# A nanobody against a PadR family regulator

The target was a PadR family transcriptional regulator from Nonomuraea.

Target sequence: MAGSPRMTPQTISVLRELLNDPLAEHYGLGLCKATGIAGGTLYPILIRLEEYGWVESRWDDPAAHQGRPPRRHYRITEDGLESGREAIARAGEKRRRAAGSRRPGIAGGTA

Starting nanobody, numbered sequentially along the chain: QVQLQESGGGLVQAGGSLRLSCAASGNISRFNRLGWYRQAPGKEREFVAAIFSNGITYYADSVKGRFTISRDNAKNTVYLQMNSLKPEDTAVYYCASAGATYWGQGTQVTVSS

Backbone model:
């Protein structure tokens, strides 16, 4: 899928959490807790990120749960790492322009 | 079964450098992402750096610009070049695969002031 998802504050929060540890696998409940976003909002975000190829998901190995239901876990992809960082930066730049930042000497270019 | 083994730790003065190695048993190309965590005494384990199979790298803010991760698929090895070391970099460093499914035993890095 080309392009980028809408960068709502909630989408940014999910991406930041995934980017904080790109080696980790995350369960939906853990992402809800870490971001403060309820599952009714969180799971549609994850679905959309997966549609864009920025997130991938897998079910746990059945042997690993020994009779418990498997859990679906999520992790950022290589595309998500690159595109997510760029999208977050672009969203921050757009916010600064819209706000008419009054910190010209301080607002110099840190990413 | 897969094993990861770290080496290259030691004692170094602040401002110095160390290069950590992580040797994997088996074909490292199966691991589409590998990286390093560290754990200082009394603190939680934290992410340090990751390298993906396509060569993309990612670093924690605390080490960005000072540490460089790389991989050599022919040698089944991942490296962490640590420059400009600070006392706060003192920790046990662990090599890990995605999802932390496989961990090494760790290598101690001690940076004296």
């Amino acid at each position: 899928m080309a392009g980028s998802p809408r960068m709502t504050p909630q989408t940014i929060s999910v991406l930041r959490e995934l980017l904080n540890d790109p080696l980790a696998e995350h369960y939906g409940l853990g992402l809800c807790k870490a971001t403060g976003i309820a599952g009714g909002t969180l799971y549609p975000i994850l679905i959309r990120l997966e549609e864009y190829g920025w997130v991938e998901s897998r079910w746990d190995d059945p042997a690993a749960h020994q009779g418990r239901p498997p859990r679906r876990h999520y992790r950022i992809t290589e595309d998500g790492l690159e595109s997510g960082r760029e999208a977050i930066a672009r969203a921050g730049e757009k916010r600064r322009r819209a706000a008419g930042s009054r910190r010209p000497g301080i607002a110099g270019g840190t990413a | 079964q897969v094993q990861l083994q770290e080496s290259g730790g030691g004692l170094v003065q602040a401002g110095g450098s160390l290069r950590l190695s992580c040797a994997a048993s088996g074909n490292i190309s199966r691991f589409n992402r590998l990286g390093w965590y560290r754990q200082a005494p009394g603190k939680e384990r934290e992410f340090v750096a990751a390298i993906f199979s396509n060569g993309i790298t990612y670093y924690a803010d605390s080490v960005k610009g000072r540490f460089t991760i790389s991989r050599d698929n022919a040698k089944n090895t991942v490296y962490l070049q640590m420059n400009s070391l600070k006392p706060e970099d003192t920790a046990v460093y662990y090599c890990a695969s995605a999802g932390a499914t496989y961990w090494g035993q760790g290598t101690q890095v001690t940076v004296s002031s």

Every structure and binding verdict here came from a computed prediction, and none was measured.

## Design 1: F52L and Y58L

For this binder, F52L and Y58L together were predicted to hinder binding severely. Both positions lay in CDR2. In the starting design, our first template, F52 packed against the target's E78 and L81. Y58 touched the target's L19, P22, L81 and R85 and hydrogen-bonded to the L19 backbone.

With leucines in their place, no reliable bound arrangement emerged. Losing aromatic surface may have mattered, but we could not tell which substitution was responsible.

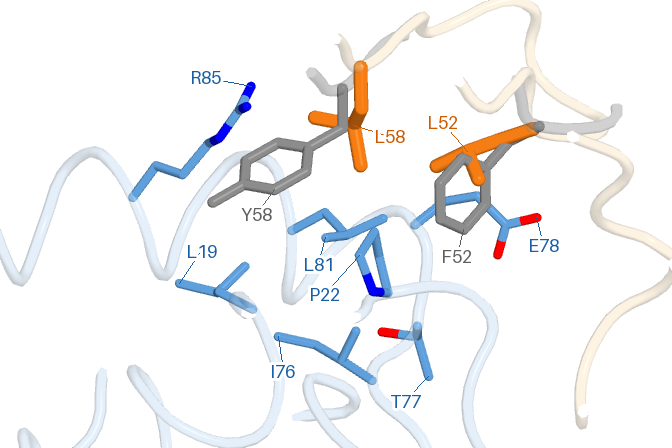
F52L and Y58L are shown near target L19, P22, E78, L81 and R85, with old side chains gray, new ones orange and target residues blue. Only one of the repeated predictions is pictured each time, with dashes for its possible hydrogen bonds; the text follows the consensus of the predictions, so the two can differ.

## Design 2: F52Y

F52Y on the target was, by prediction, a probable impairment, and a large one. Tyrosine kept the ring that had lain against the target's E78 and L81 and added only a hydroxyl, yet the nanobody could no longer be placed with confidence. Perhaps the site had no room for that polar group, though there were no new contacts to check this against.

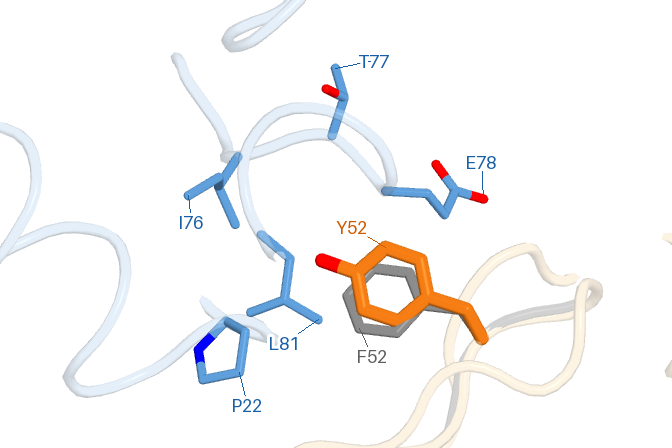
F52Y is laid onto the template's pose, beside target P22, I76, T77, E78 and L81.

## Design 3: S53R

In predicted binding, the S53R variant was essentially unchanged. This CDR2 serine only grazed the target's E78. You might expect an arginine to pair with that glutamate, but it found no lasting partner. Nearby, the binder's I56 picked up contact with E78 while N54 lost it. We stayed with the starting template.

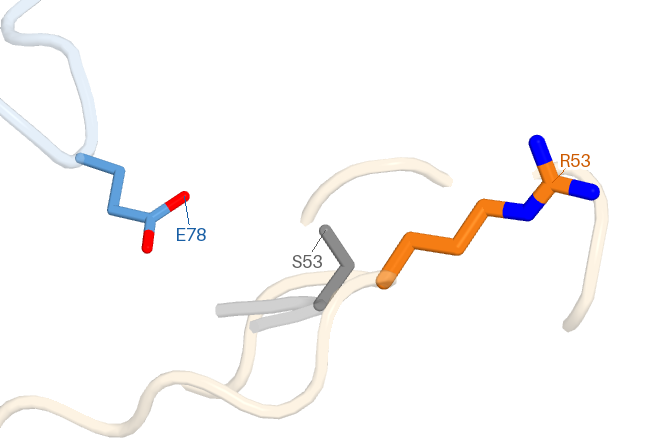
S53R is shown with target E78.

## Design 4: N54R and I56A

The likely effect of N54R with I56A was that predicted binding got stronger. In CDR2, N54 had simply rested against the target's E78. Arginine kept that contact and formed salt bridges with both E78 and D79. At binder position 56, isoleucine had packed on the target's L81 and E82, whereas alanine packed on E78 and E82.

Now look at the main chain. The backbones of the binder's R54, G55 and A56 all formed hydrogen bonds to E78. Plausibly the positive charge suited this acidic helix, while the smaller side chain let the loop settle around the glutamate. Neither substitution was tested alone, so the credit belonged to the pair, and this design became the template.

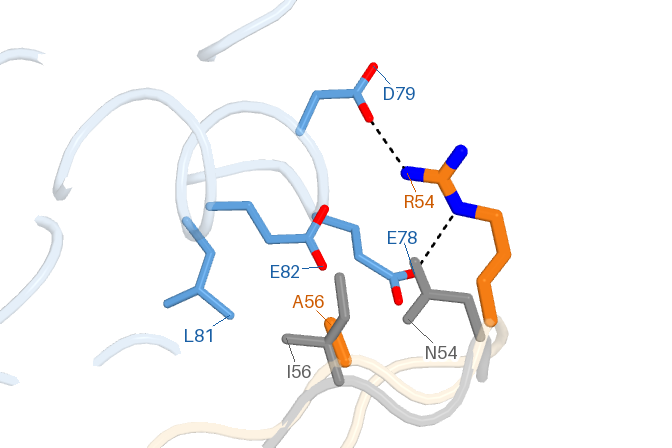
N54R and I56A are shown with target E78, D79, L81 and E82.

## Design 5: L34V and G55I

The computed effect of L34V with G55I on binding was negative. Position 34, in CDR1, only brushed the target's L23, whether it held leucine or valine. In CDR2, G55 had made a backbone hydrogen bond to the target's E78, which isoleucine gave up for a glancing contact. The binder's F47 also came away from the target's D21 and L23, and F52 from P22.

Glycine can adopt backbone shapes that isoleucine resists, so the loop may have been distorted. We could not, however, rule out a contribution from L34V.

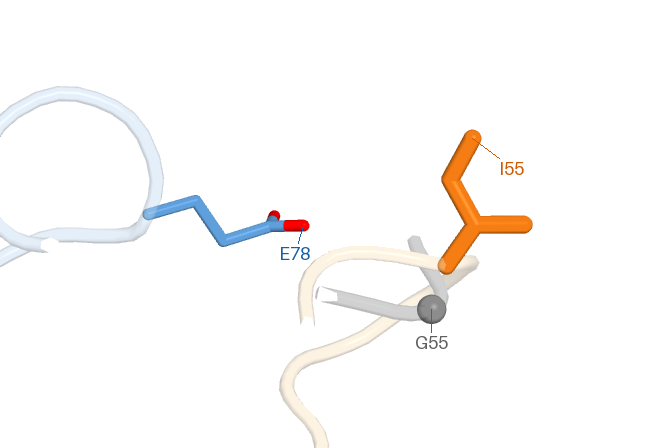
G55I is shown with target E78.

## Design 6: T57G

The modelled interaction made by the T57G variant kept about the strength of the template's. This CDR2 threonine lay just within reach of the target's L81 and R85, and glycine made no persistent contact. The binder also lost the hydrogen bond from G55 to E78, along with the packing of A56 on E82 and Y58 on L19. The contacts did not explain why those losses cost so little. The template kept its threonine.

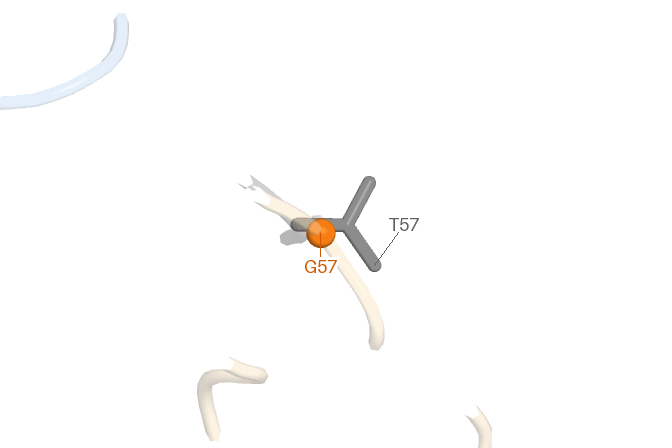
T57G is shown with no target residue close enough to draw.

## Design 7: A100M

For this binder, A100M was predicted to be binding-neutral. Neither alanine nor methionine at this CDR3 position made sustained contact with the target. The extra hydrophobic surface apparently had nothing to lie against, and it was not carried forward.

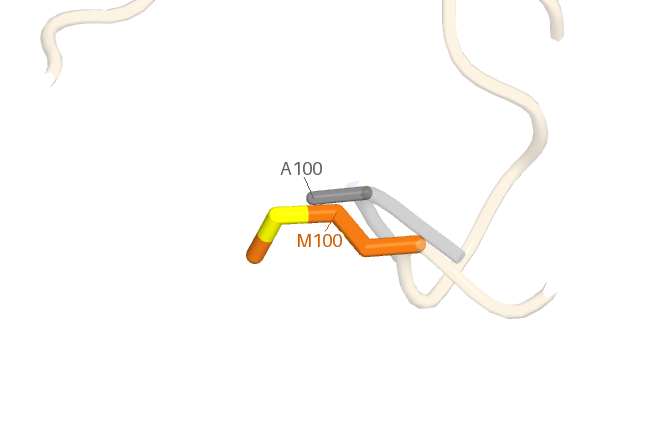
A100M is shown with no target residue near enough to appear.

## Design 8: A98L

A98L on the target was a probable improvement in predicted binding. Also in CDR3, A98 had hardly reached the target's L23 and R75. Leucine packed against both and against E25, while the binder's R33 gave up its own packing on R75.

Remember that glutamate and arginine have hydrocarbon stems beneath their charged tips. Together with L23, those stems probably offered a nonpolar surface that alanine was too short to cover. A98L joined N54R and I56A in the template.

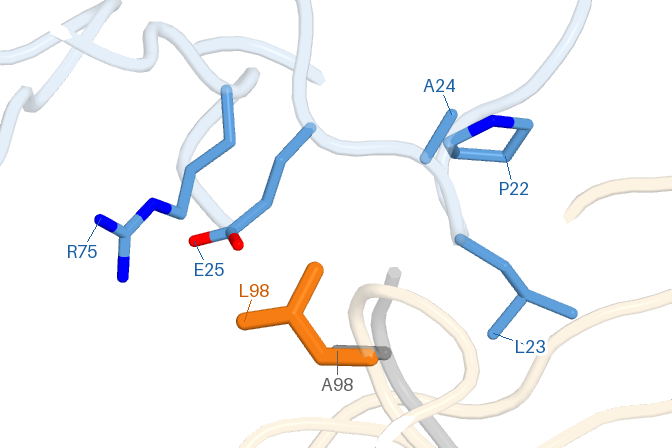
A98L is shown with target P22, L23, A24, E25 and R75.

## Design 9: R33N

Binding-wise, the R33N variant was predicted to be badly impaired. In CDR1, R33 had hydrogen-bonded to the target backbone at P22 and I76, packed on L23 and formed a salt bridge with the target's E56. Asparagine managed only a faint touch on L23. The binder's F47 lost contact with L23 and L98 with E25, although Y58 regained its hydrogen bond to the L19 backbone.

Asparagine can donate hydrogen bonds too, but it presumably lacked the reach, and it had no charge to offer.

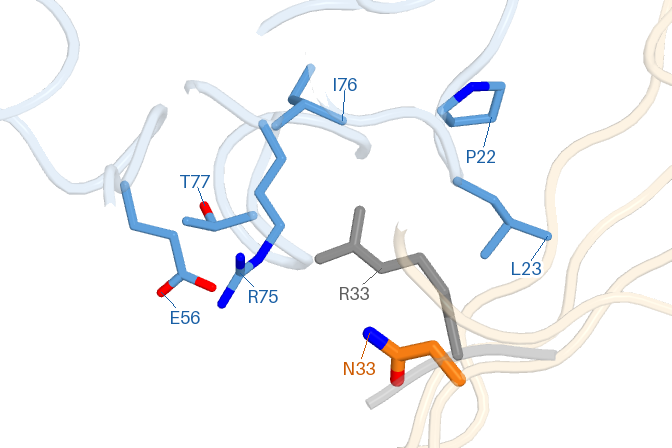
R33N is shown with target P22, L23, E56, R75, I76 and T77.

## Design 10: R33N and A56V

The likely effect of R33N with A56V was that computed binding got weaker. Again the arginine's hydrogen bonds and salt bridge vanished, and asparagine merely skimmed the target's L23 and E78. In CDR2, valine packed on the target's L81 and E82 but lost alanine's packing and backbone hydrogen bond to E78. The binder's G55 lost its bond to E78 as well, L98 left E25, and F52 gained contact with L23.

The penalty was milder than for R33N alone, so valine may have compensated in part. That did not tell us how it would behave with R33 intact.

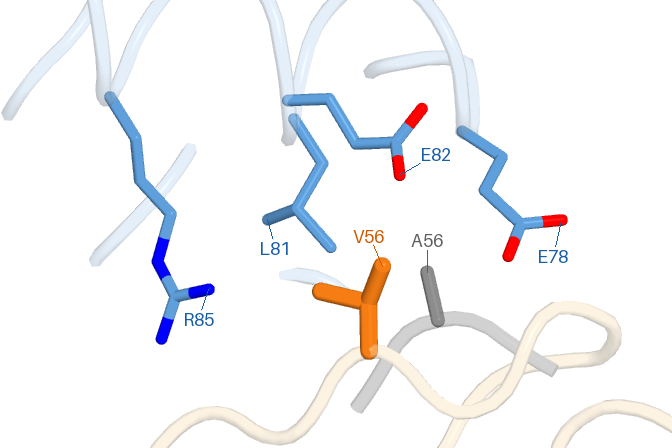
A56V is shown with target E78, L81, E82 and R85.

## Design 11: A50F

The predicted effect of A50F on binding was strongly negative. At the start of CDR2, A50 packed on the target's L23. Phenylalanine kept that contact and reached L81 too, but notice what happened around it. The binder's R33 lost its hydrogen bond to the P22 backbone, and both R33 and F47 lost their packing on L23. The ring seemed to crowd out neighbors that were worth more than the contact it added.

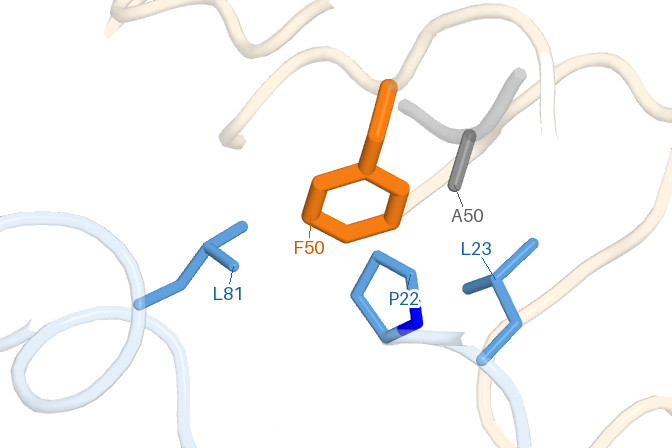
A50F is shown with target P22, L23 and L81.

## Design 12: F52K

The modelled interaction made by the F52K variant lost a great deal of strength against the template. By now, F52 packed on the target's P22 as well as E78 and L81. With lysine, no dependable placement of the nanobody was found. Although E78 was close, a flexible, charged chain was probably a poor substitute for a flat ring against proline and leucine.

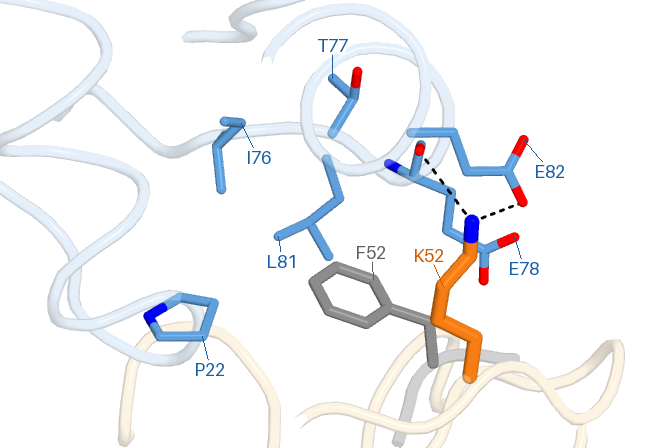
F52K is shown with target P22, I76, T77, E78, L81 and E82.

## Design 13: F52Y

For this binder, now carrying R54, A56 and L98, F52Y was predicted to hinder binding sharply. This time we had contacts to examine. Tyrosine still packed on the target's E78 and L81, but it exchanged P22 for T77. The hydroxyl may have shifted the ring away from the proline, and a regained salt bridge from the binder's R54 to E78 did not make up the difference.

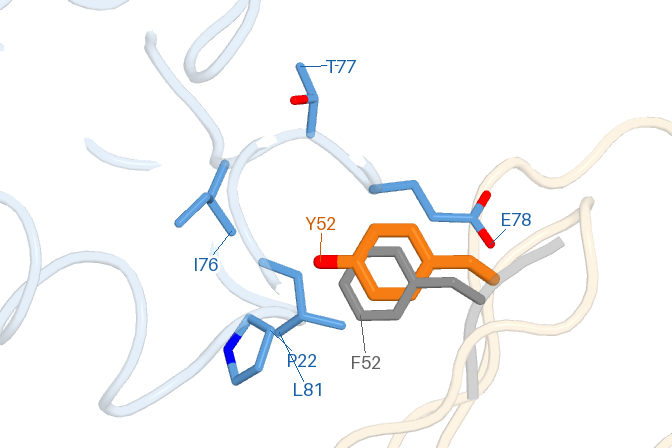
F52Y is shown with target P22, I76, T77, E78 and L81.

## Design 14: Y58A

Y58A on the target was, in the model, a probable improvement. This CDR2 tyrosine had spread across the target's L19, P22, L81 and R85, and alanine retained only L81. The contacts alone did not explain the gain, although removing a bulky ring might have eased the fit.

Y58A entered the template. It also showed that the ring here was dispensable in this background, which cast suspicion on F52L in design 1.

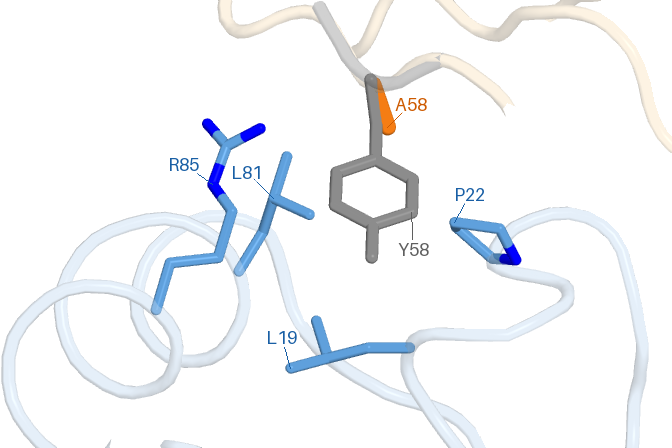
Y58A is shown with target L19, P22, L81 and R85.

## Design 15: F52I

In computed binding, the F52I variant was heavily impaired. Isoleucine preserved phenylalanine's contacts with the target's E78 and L81 but missed P22, and the binder's R33 stopped packing on L23. Being hydrophobic was apparently not enough without the ring's shape and reach.

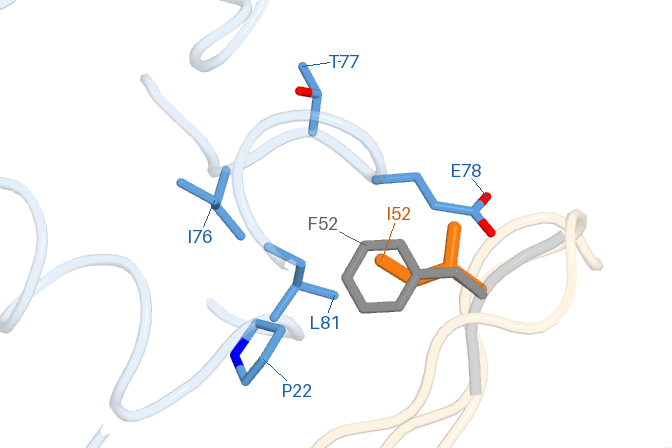
F52I is shown with target P22, I76, T77, E78 and L81.

## Design 16: F52V

The likely effect of F52V was that predicted binding got much weaker. Valine also held on to the target's E78 and L81 while losing P22. In addition, the backbone hydrogen bonds from the binder's R54, G55 and A56 to E78 all disappeared. This suggested that phenylalanine helped to position the CDR2 loop as well as supplying contacts of its own.

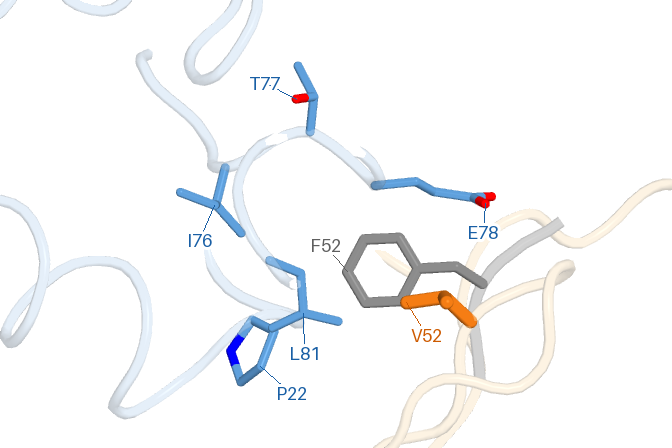
F52V is shown with target P22, I76, T77, E78 and L81.

## What this target wants from a binder

The best overall was design 14, which carried N54R, I56A, Y58A and A98L. It had a confidently modelled interface and was predicted to bind far better than the starting nanobody.

Final sequence: QVQLQESGGGLVQAGGSLRLSCAASGNISRFNRLGWYRQAPGKEREFVAAIFSRGATAYADSVKGRFTISRDNAKNTVYLQMNSLKPEDTAVYYCASLGATYWGQGTQVTVSS

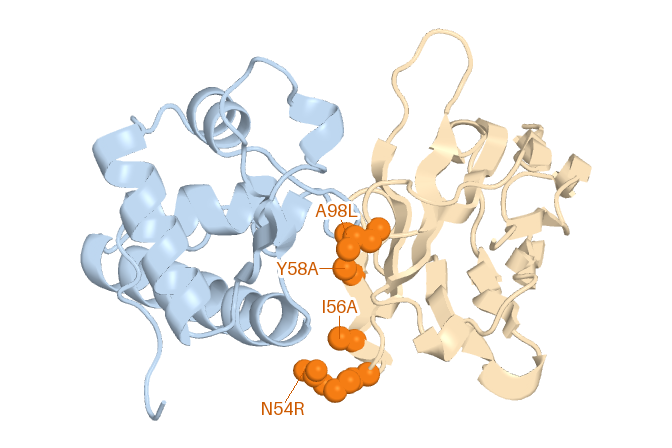
The final complex is shown with the target pale blue, the binder pale orange and the side chains that differ from the start as orange spheres.

The predictions favored a binder that closely surrounded the target's D21 to L23 loop. That meant arginine at binder position 33 to reach the P22 and I76 backbone, a small residue at 50, and leucine at 98 to cover L23, E25 and R75. The framework residues Y37 and F47 packed on the same loop, and G99 made a backbone hydrogen bond with L23, though these were never varied.

Along the target's acidic helix, the predictions favored phenylalanine at binder position 52, spanning P22, E78 and L81. They also favored the R54, G55, A56 turn, with its backbone bonded to E78 and its arginine paired with D79. At binder position 58, alanine was preferred to tyrosine.

They argued against shortening R33, putting a bulky ring at 50, or combining G55I with L34V, and longer side chains at 53 and 100 brought nothing when they found no partner. Most consistently, they argued against replacing F52, since every design that did so suffered a large loss in predicted binding.